Tuning a nanobody against a Gongylonema pulchrum KH domain protein

The target was the KH_dom_type_1 domain-containing protein from Gongylonema pulchrum.

Target sequence: MGLLPSGGFLFKTSLNLVRRILSPGSKLLKLIGEDVKFEITCGFNGRIWIKGLNIRETIAVYRIIRDSEFIAEPDIPILVDKQIRQLRGFPVDNEMNI

Starting nanobody, numbered sequentially along the chain: QVQLVESGGGLVQAGDSLRLSCAASGRTDSLYYMAWFRQAPGKEREFVAAINWDDGSTYYADSVRGRFTISKDNAKNTVNLRMNSLKSEDTAIYYCAASGLRITIGRFRPDLFSYWGQGTQVTVSS

The predicted pose of the binder on its target:
Amino acid sequence: MGLLPSGGFLFKTSLNLVRRILSPGSKLLKLIGEDVKFEITCGFNGRIWIKGLNIRETIAVYRIIRDSEFIAEPDIPILVDKQIRQLRGFPVDNEMNI
Amino acid sequence: QVQLVESGGGLVQAGDSLRLSCAASGRTDSLYYMAWFRQAPGKEREFVAAINWDDGSTYYADSVRGRFTISKDNAKNTVNLRMNSLKSEDTAIYYCAASGLRITIGRFRPDLFSYWGQGTQVTVSS
């Protein structure tokens, strides 16, 4: 599992994660796609292949999907926003020191 | 941010043809797909057709294959749906939709599309 020479990132995860992210109630993939253009293929054997425009974005998408497995659905927007801000190099909340 | 504006809906008779257009503006370089969905009264919104924004590959629901044609005009950032041999079952509100997400497993589900137009009514009378 990992980065492929032809591009993209292949990893294996639980069938529960695959079913969750593809379910109509999940907003995960849609929220990522609002900020990152990416491709995803999910296999029923738990294998997931992803490819963004570059390696850095591809790894960011991988991390978001991996980290989402045990995050409650209302907290998914927080997870996605945090990872996208880190990808883009934006300051996090603690930069404004009060 | 992507904005979508549909046009071309109307009332036609069974067997007629109709052409819908959808103009996209904003960050269209972030899109993988533009698509048409439709919603008949009392039914869920369903996939009609899609086009890959980058390579022009087309996809159709079985109920419209061979009758409907989706195409794009890159110069105008416009997607068209030519609907031939219309049936009463095609009566619906037609929605243009767009996504930066490419999924190769599953279907073109409405909940995977981030951007939507206002919809245009197509009514097919017998």
């Amino acid at each position: 599992m990992g980065l492929l020479p032809s591009g993209g990132f292949l990893f294996k995860t639980s069938l529960n994660l695959v079913r969750r992210i593809l379910s109509p109630g999940s907003k995960l993939l849609k929220l990522i796609g609002e900020d990152v253009k990416f491709e995803i293929t999910c296999g029923f054997n738990g294998r997931i292949w992803i490819k963004g425009l570059n390696i850095r974005e591809t790894i960011a998408v991988y991390r978001i999907i991996r980290d989402s497995e045990f995050i409650a659905e209302p907290d998914i927007p927080i997870l996605v926003d945090k990872q996208i801000r880190q990808l883009r190099g934006f300051p996090v909340d603690n930069e404004m020191n009060i | 941010q992507v904005q979508l504006v549909e046009s071309g809906g109307g009332l036609v008779q069974a067997g007629d043809s109709l052409r819908l257009s959808c103009a996209a503006s904003g960050r269209t370089d972030s899109l993988y797909y533009m698509a048409w969905f439709r919603q008949a009264p009392g039914k869920e919104r369903e996939f009609v057709a899609a086009i890959n924004w980058d390579d022009g590959s087309t996809y159709y629901a079985d109920s419209v294959r061979g009758r409907f044609t989706i195409s794009k005009d890159n110069a105008k950032n416009t997607v068209n749906l030519r609907m031939n041999s219309l049936k009463s079952e095609d009566t619906a509100i037609y929605y243009c939709a767009a996504s930066g997400l490419r999924i190769t497993i599953g279907r073109f589900r409405p909940d995977l599309f981030s951007y939507w137009g206002q919809g245009t009514q197509v009514t097919v009378s017998s």

All structures and effects described here were computed, and none was measured in an experiment.

The first variant, Y32I+I105L, ranked lower than the starting nanobody, which remained the template (the best design so far). In the template, Tyr32 of CDR1 lay against the target's Lys37, Phe38 and Glu39 and hydrogen-bonded to Glu39, while Ile105 of CDR3 touched the target's Cys42. Isoleucine has neither tyrosine's ring nor its hydroxyl, a possible cost, but the variant could not be placed reliably on the target.

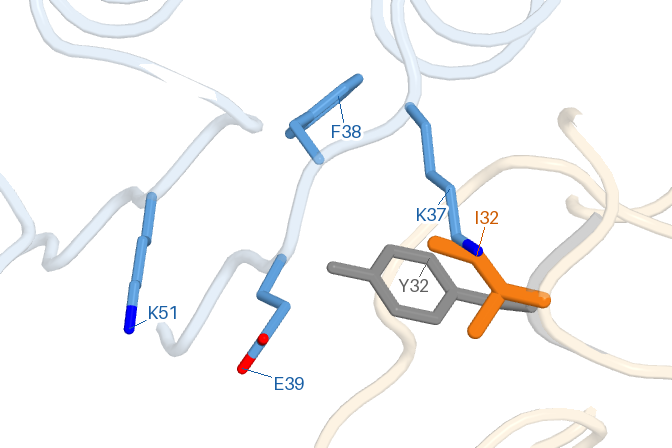
Y32I laid onto the template's pose near Lys37, Phe38 and Glu39, with the old side chain in gray, the new one in orange and target residues in blue. In every panel, a dashed line is a polar contact in that particular model; only those that persist from model to model count as bonds in the text.

With S114L, computed binding went down. Ser114 in CDR3 had rested against Lys30 and Glu34 on a target helix. No dependable pose emerged for the variant, but since this was the only substitution, a reasonable inference is that a bulkier, greasy side chain suited that charged patch poorly.

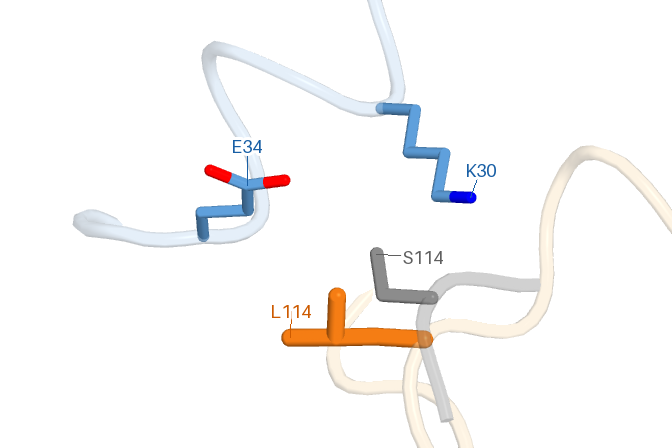
S114L beside the target's Lys30 and Glu34.

I105L+D111E was predicted to be deleterious. These conservative CDR3 substitutions moved a branch in the side chain touching the target's Cys42 and lengthened the acidic one touching its Pro24. The variant's position on the target was uncertain, and the old contacts did not explain the drop.

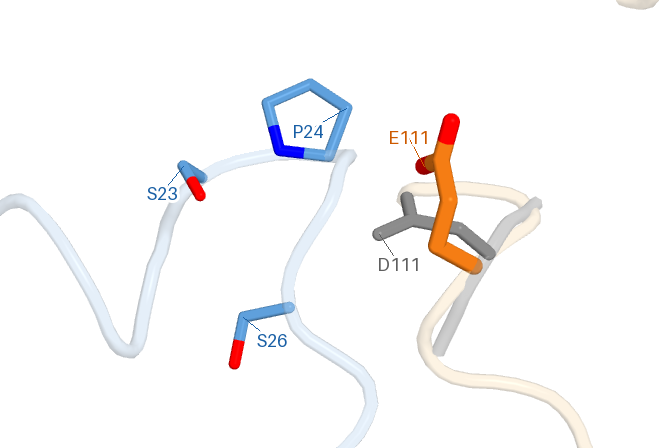
D111E laid onto the template's pose near the target's Ser23, Pro24 and Ser26.

L101F+R109P ranked lower too. In CDR3, Leu101 had made hydrophobic contact with the target's Leu29 and Phe38, and Arg109 had hydrogen-bonded to the backbone of its Leu22. Phenylalanine needs more room, while proline cannot donate a hydrogen bond and constrains a loop. Either could have hurt, and there was no trustworthy pose to help separate them.

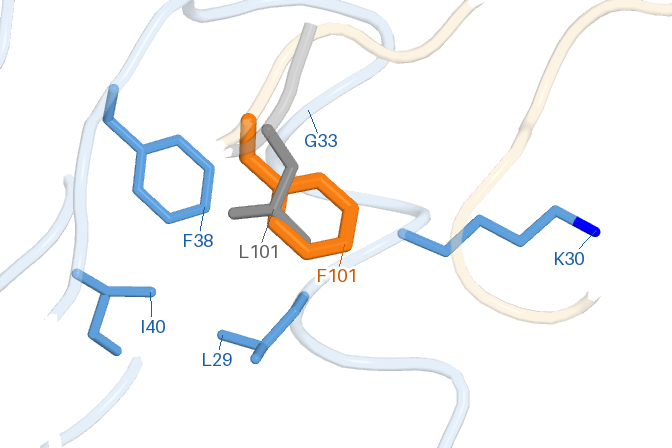
L101F among the target's Leu29, Gly33, Phe38 and Ile40.

Y32G+R109K lowered computed binding and left the binding mode unresolved. Glycine removed the entire side chain that had covered the target's Lys37 to Glu39. Lysine kept the positive charge at binder position 109, but its shorter reach may have been a problem for the bond to the target's Leu22 backbone.

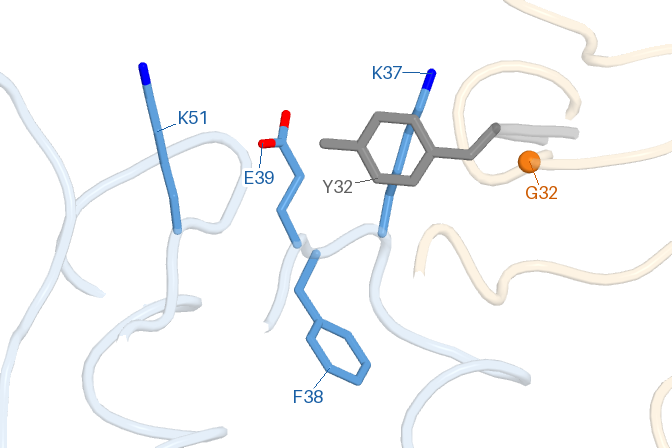
Y32G near the target's Lys37, Phe38 and Glu39.

The variant R102Y+T104W was predicted to be deleterious. The template's Arg102 and Thr104 paired their backbones with the target strand at Phe38 and Ile40, much as neighboring strands do in a sheet. Arg102 also formed a salt bridge with the target's Glu39, and Thr104 hydrogen-bonded to its Thr41. Large aromatics plausibly sacrificed these polar matches, although the model settled on no clear arrangement.

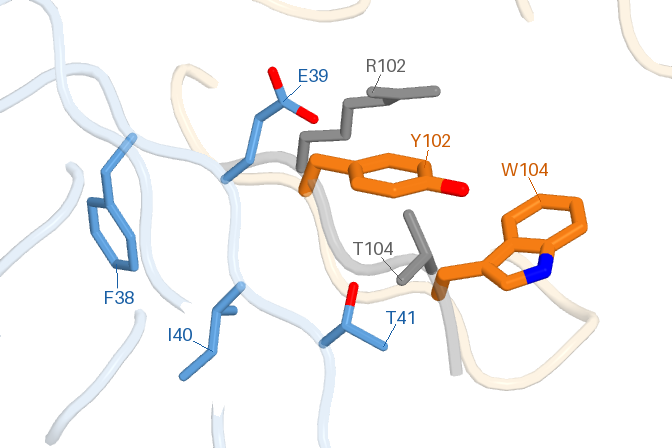
R102Y+T104W along the target's Phe38, Glu39, Ile40 and Thr41.

Y32F+D54N+L101Q+I105V ranked below the template. It removed the Tyr32 hydroxyl, neutralized the CDR2 aspartate that formed a salt bridge with the target's Lys37, put a polar group where Leu101 had met hydrophobic residues, and shortened the side chain beside the target's Cys42. With so many changes and no reliable pose, none could be singled out.

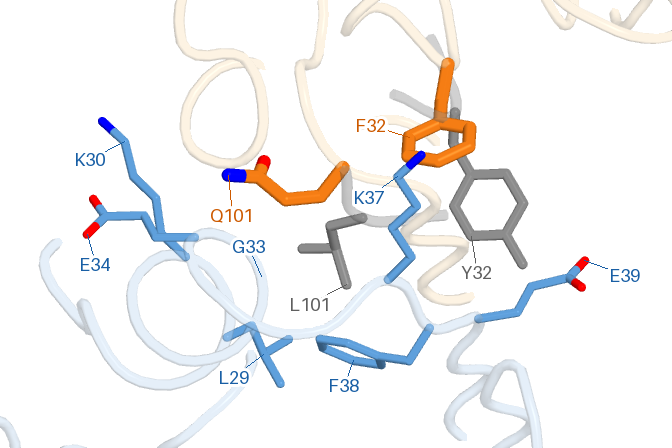
Y32F and L101Q near the target's Leu29, Lys37, Phe38 and Glu39.

Computed binding fell with F113Y+S114K. In CDR3, Phe113 had only grazed the target's Lys30, whereas Ser114 sat against both Lys30 and Glu34. A lysine there might pair with the glutamate, but it might also repel the target's lysine. The pose was uncertain, though the result, like that of S114L, was consistent with position 114 preferring something small.

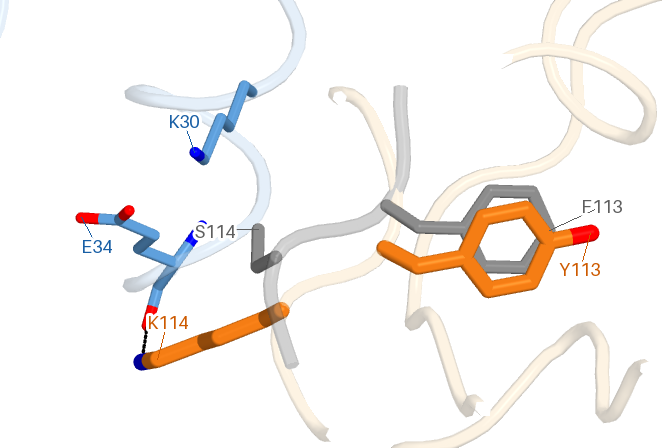
F113Y+S114K beside the target's Lys30 and Glu34.

R102D+T104V also ranked lower. Aspartate put a negative charge where Arg102 had paired with the target's Glu39, and valine kept threonine's shape without the hydroxyl suited to the target's Thr41. Both are chemically plausible penalties, but they remained inferences because the variant found no convincing placement.

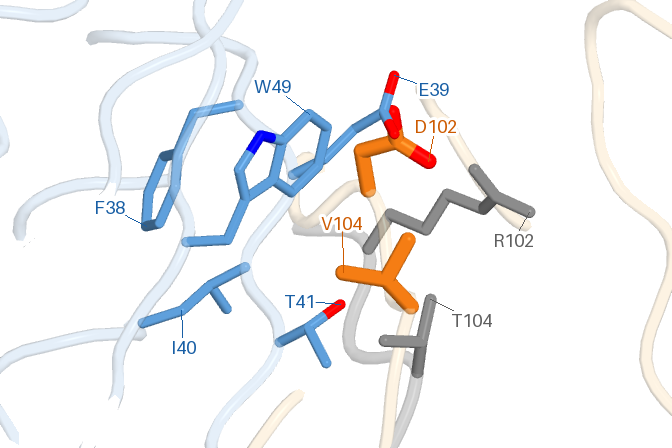
R102D+T104V laid onto the template's pose along the target's Phe38 to Thr41.

S30R ranked far higher and became the new template. Ser30 in CDR1 had merely brushed the target's Lys37. The new arginine lay near the target's Arg88, a like charge, and the binder's Tyr32 lost its hydrogen bond to the target's Glu39. Neither change would normally help, so the contacts did not account for this large predicted gain.

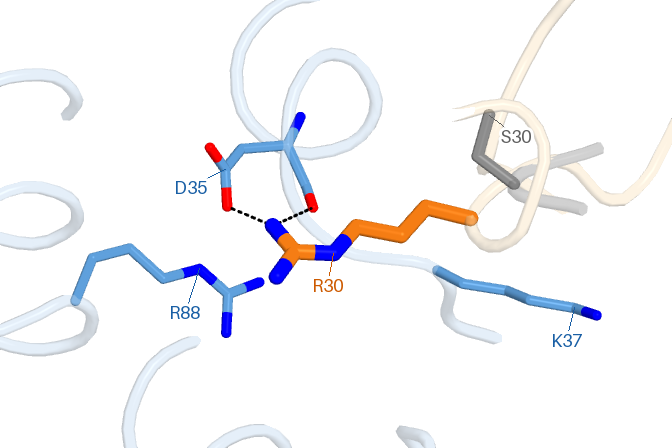
S30R with the target's Asp35, Lys37 and Arg88.

With L101K+Y115G, computed binding dropped sharply, and no credible complex was predicted. Lysine brought a charge to the hydrophobic spot by the target's Leu29 and Phe38. Glycine removed Tyr115 of CDR3, which had leaned on the target's Glu34 and hydrogen-bonded to its backbone. Either substitution could have been costly.

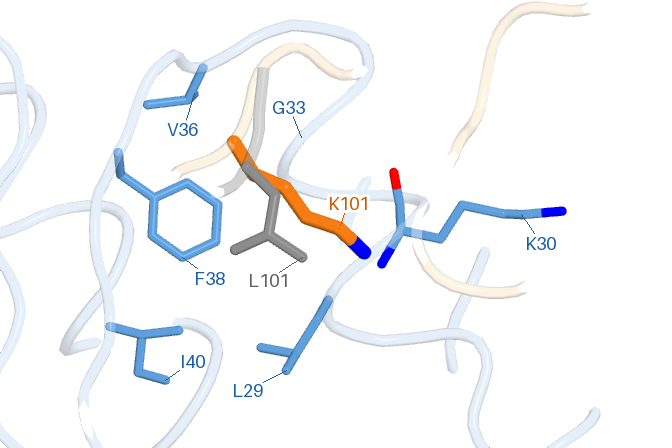
L101K laid onto the template's pose near the target's Leu29, Phe38 and Ile40.

Y32H+D111S ranked far lower, and the nanobody adopted a different pose. Tyr32 had lain across the target's Lys37 to Glu39, but His32 made no lasting contact. Asp111 had been only loosely near the target's Ser23, Pro24, Ser26 and Lys30, whereas Ser111 hydrogen-bonded to its Asp67 and, through the backbone, its Lys82. These new bonds belonged to a poorer predicted arrangement, so they were no argument for serine.

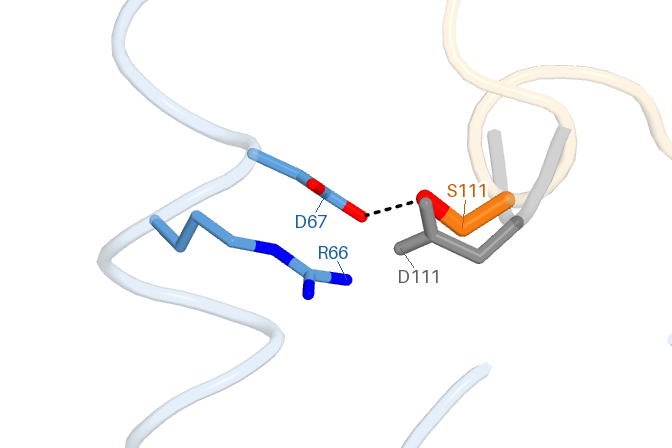
D111S near the target's Arg66 and Asp67, with the old binder laid onto the new pose.

L101V+I103V was predicted to be beneficial, and both CDR3 valines joined the template. Val101 kept the contact with the target's Phe38 but gave up Leu29, and Val103 touched the target's Ile40 as isoleucine had. Elsewhere, the binder's Ser114 picked up contact with the target's Lys30 and a hydrogen bond to its Glu34. Valine is hydrophobic and favors strands, so the smaller pair may have let the loop seat better, though neither was tested alone.

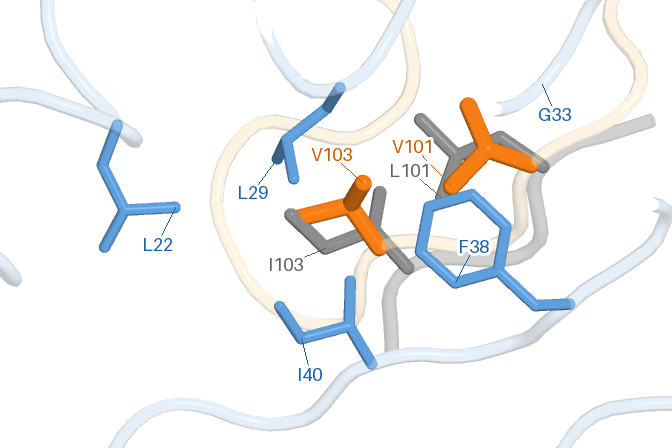
L101V+I103V facing the target's Leu29, Phe38 and Ile40.

Computed binding went up with D29S+M34V+R102K+G106L, and all four substitutions were carried forward. In CDR3, Leu106 reached the target's Leu22, where glycine had made no stable contact, and Arg109 gained contact with its Pro24. Lys102 preserved arginine's backbone pairing and salt bridge to the target's Glu39. In CDR1, position 29 still only skimmed the target's Lys37, and position 34 stayed out of the interface. The new leucine contact was an appealing explanation, but no variant isolated it.

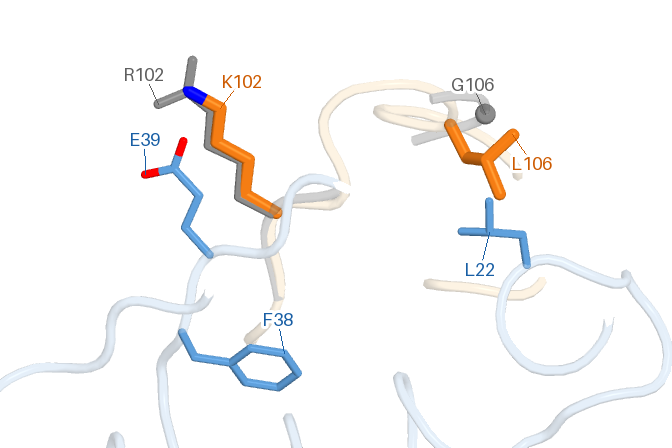
R102K and G106L with the target's Leu22, Phe38 and Glu39.

D54S+G100D was predicted to be strongly deleterious. Serine could not replace the salt bridge from Asp54 to the target's Lys37. Gly100 of CDR3 had paired its backbone with the target's Phe38, and adding a charged side chain at such close quarters may have crowded that pairing. The variant had no well-defined pose, leaving the share of each substitution unknown.

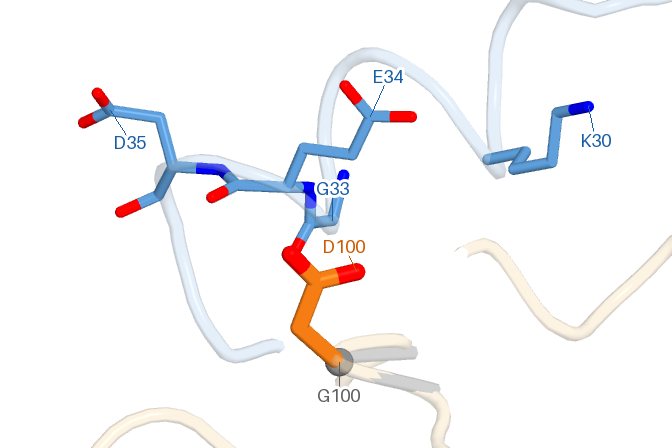
G100D laid onto the template's pose near the target's Lys30, Gly33, Glu34 and Asp35.

R109K on its own ranked lower. Arg109 had hydrogen-bonded to the backbone of the target's Leu22 and rested on its Pro24, while Lys109 held no consistent contact. Charge alone therefore seemed insufficient, and arginine's reach and flat guanidinium group probably mattered, in line with the earlier variants that replaced it.

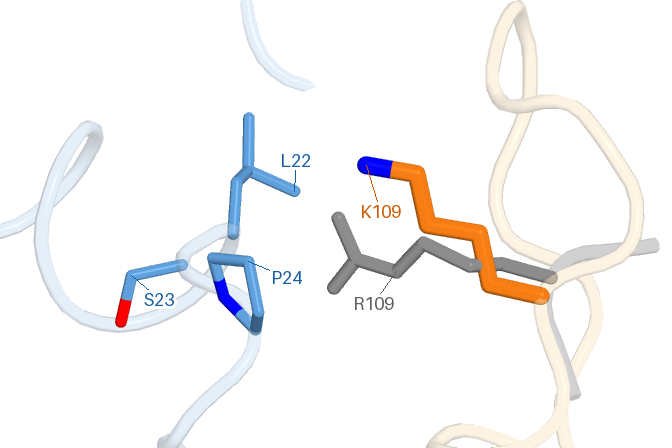
R109K beside the target's Leu22, Ser23 and Pro24.

The reversion R30S was predicted to be neutral, and the template kept arginine. By now Arg30 touched the target's Asp35 and hydrogen-bonded to its backbone, still near Arg88, whereas serine only grazed the target's Gly33 and Lys37. New hydrogen bonds may have compensated, from the binder's Arg27 to the backbone of the target's Glu34 and from the binder's Ser29 backbone to the target's Lys37. Despite its large earlier benefit, arginine appeared dispensable in this background.

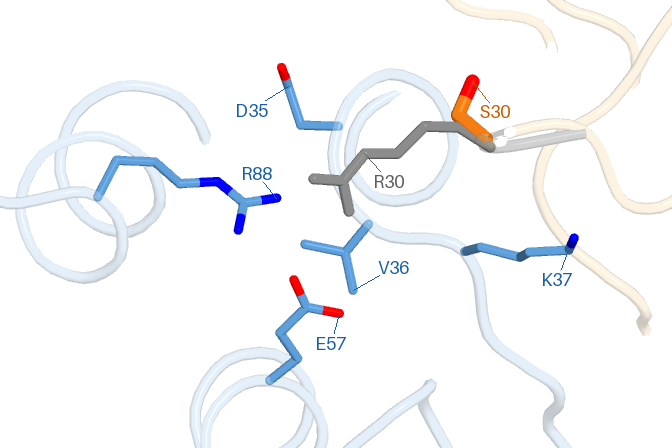
R30S with the target's Asp35, Lys37 and Arg88.

I105G+R107E raised computed binding, and both CDR3 substitutions were kept. Ile105 had retained only a marginal contact with the target's Cys42, Gly105 had no persistent one, and neither residue at position 107 engaged the target. Altered loop flexibility or overall charge might have helped, but the contacts offered no explanation.

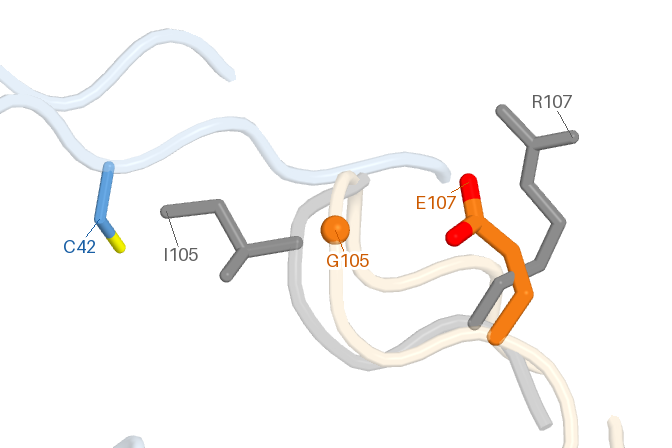
I105G+R107E near the target's Cys42.

That variant was the best overall, ranking far above the start with a confidently predicted interface. It carried D29S+S30R+M34V+L101V+R102K+I103V+I105G+G106L+R107E.

Final sequence: QVQLVESGGGLVQAGDSLRLSCAASGRTSRLYYVAWFRQAPGKEREFVAAINWDDGSTYYADSVRGRFTISKDNAKNTVNLRMNSLKSEDTAIYYCAASGVKVTGLEFRPDLFSYWGQGTQVTVSS

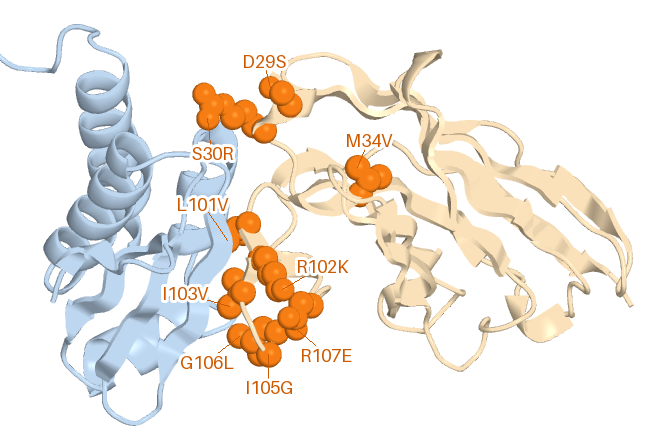
The whole final complex, with the target in pale blue, the binder in pale orange and side chains that differ from the start as orange spheres.

For this target, the predictions favored a CDR3 whose backbone paired with the strand at Phe38 and Ile40 through binder positions 100, 102 and 104. Along that stretch, the preferred pattern was glycine at 100, compact hydrophobic residues at 101 and 103 against the target's Phe38, Leu29 and Ile40, lysine or arginine at 102 for its Glu39, and threonine at 104 for its Thr41.

Around this core, the higher-ranking designs had Tyr32 across the target's Lys37 to Glu39, with Asp54 and the Leu31 backbone engaging its Lys37. Leu106 and Arg109 covered the target's Leu22 and Pro24, while the small, polar Ser114 and the aromatic Tyr115 met the helix bearing Glu34. Arginine at binder position 30 was optional in a later template, and the final design needed no side chain at 105.

The clearest predicted substitutions to avoid were leucine at 114 and lysine at 109, each tested alone. The predictions also disfavored variants that replaced Tyr32, Asp54, Gly100, Thr104 or Tyr115, put an aromatic or polar residue at 101, or removed the positive charge at 102. Those changes came in combinations, mostly with uncertain poses, so they are weaker guides to any single position.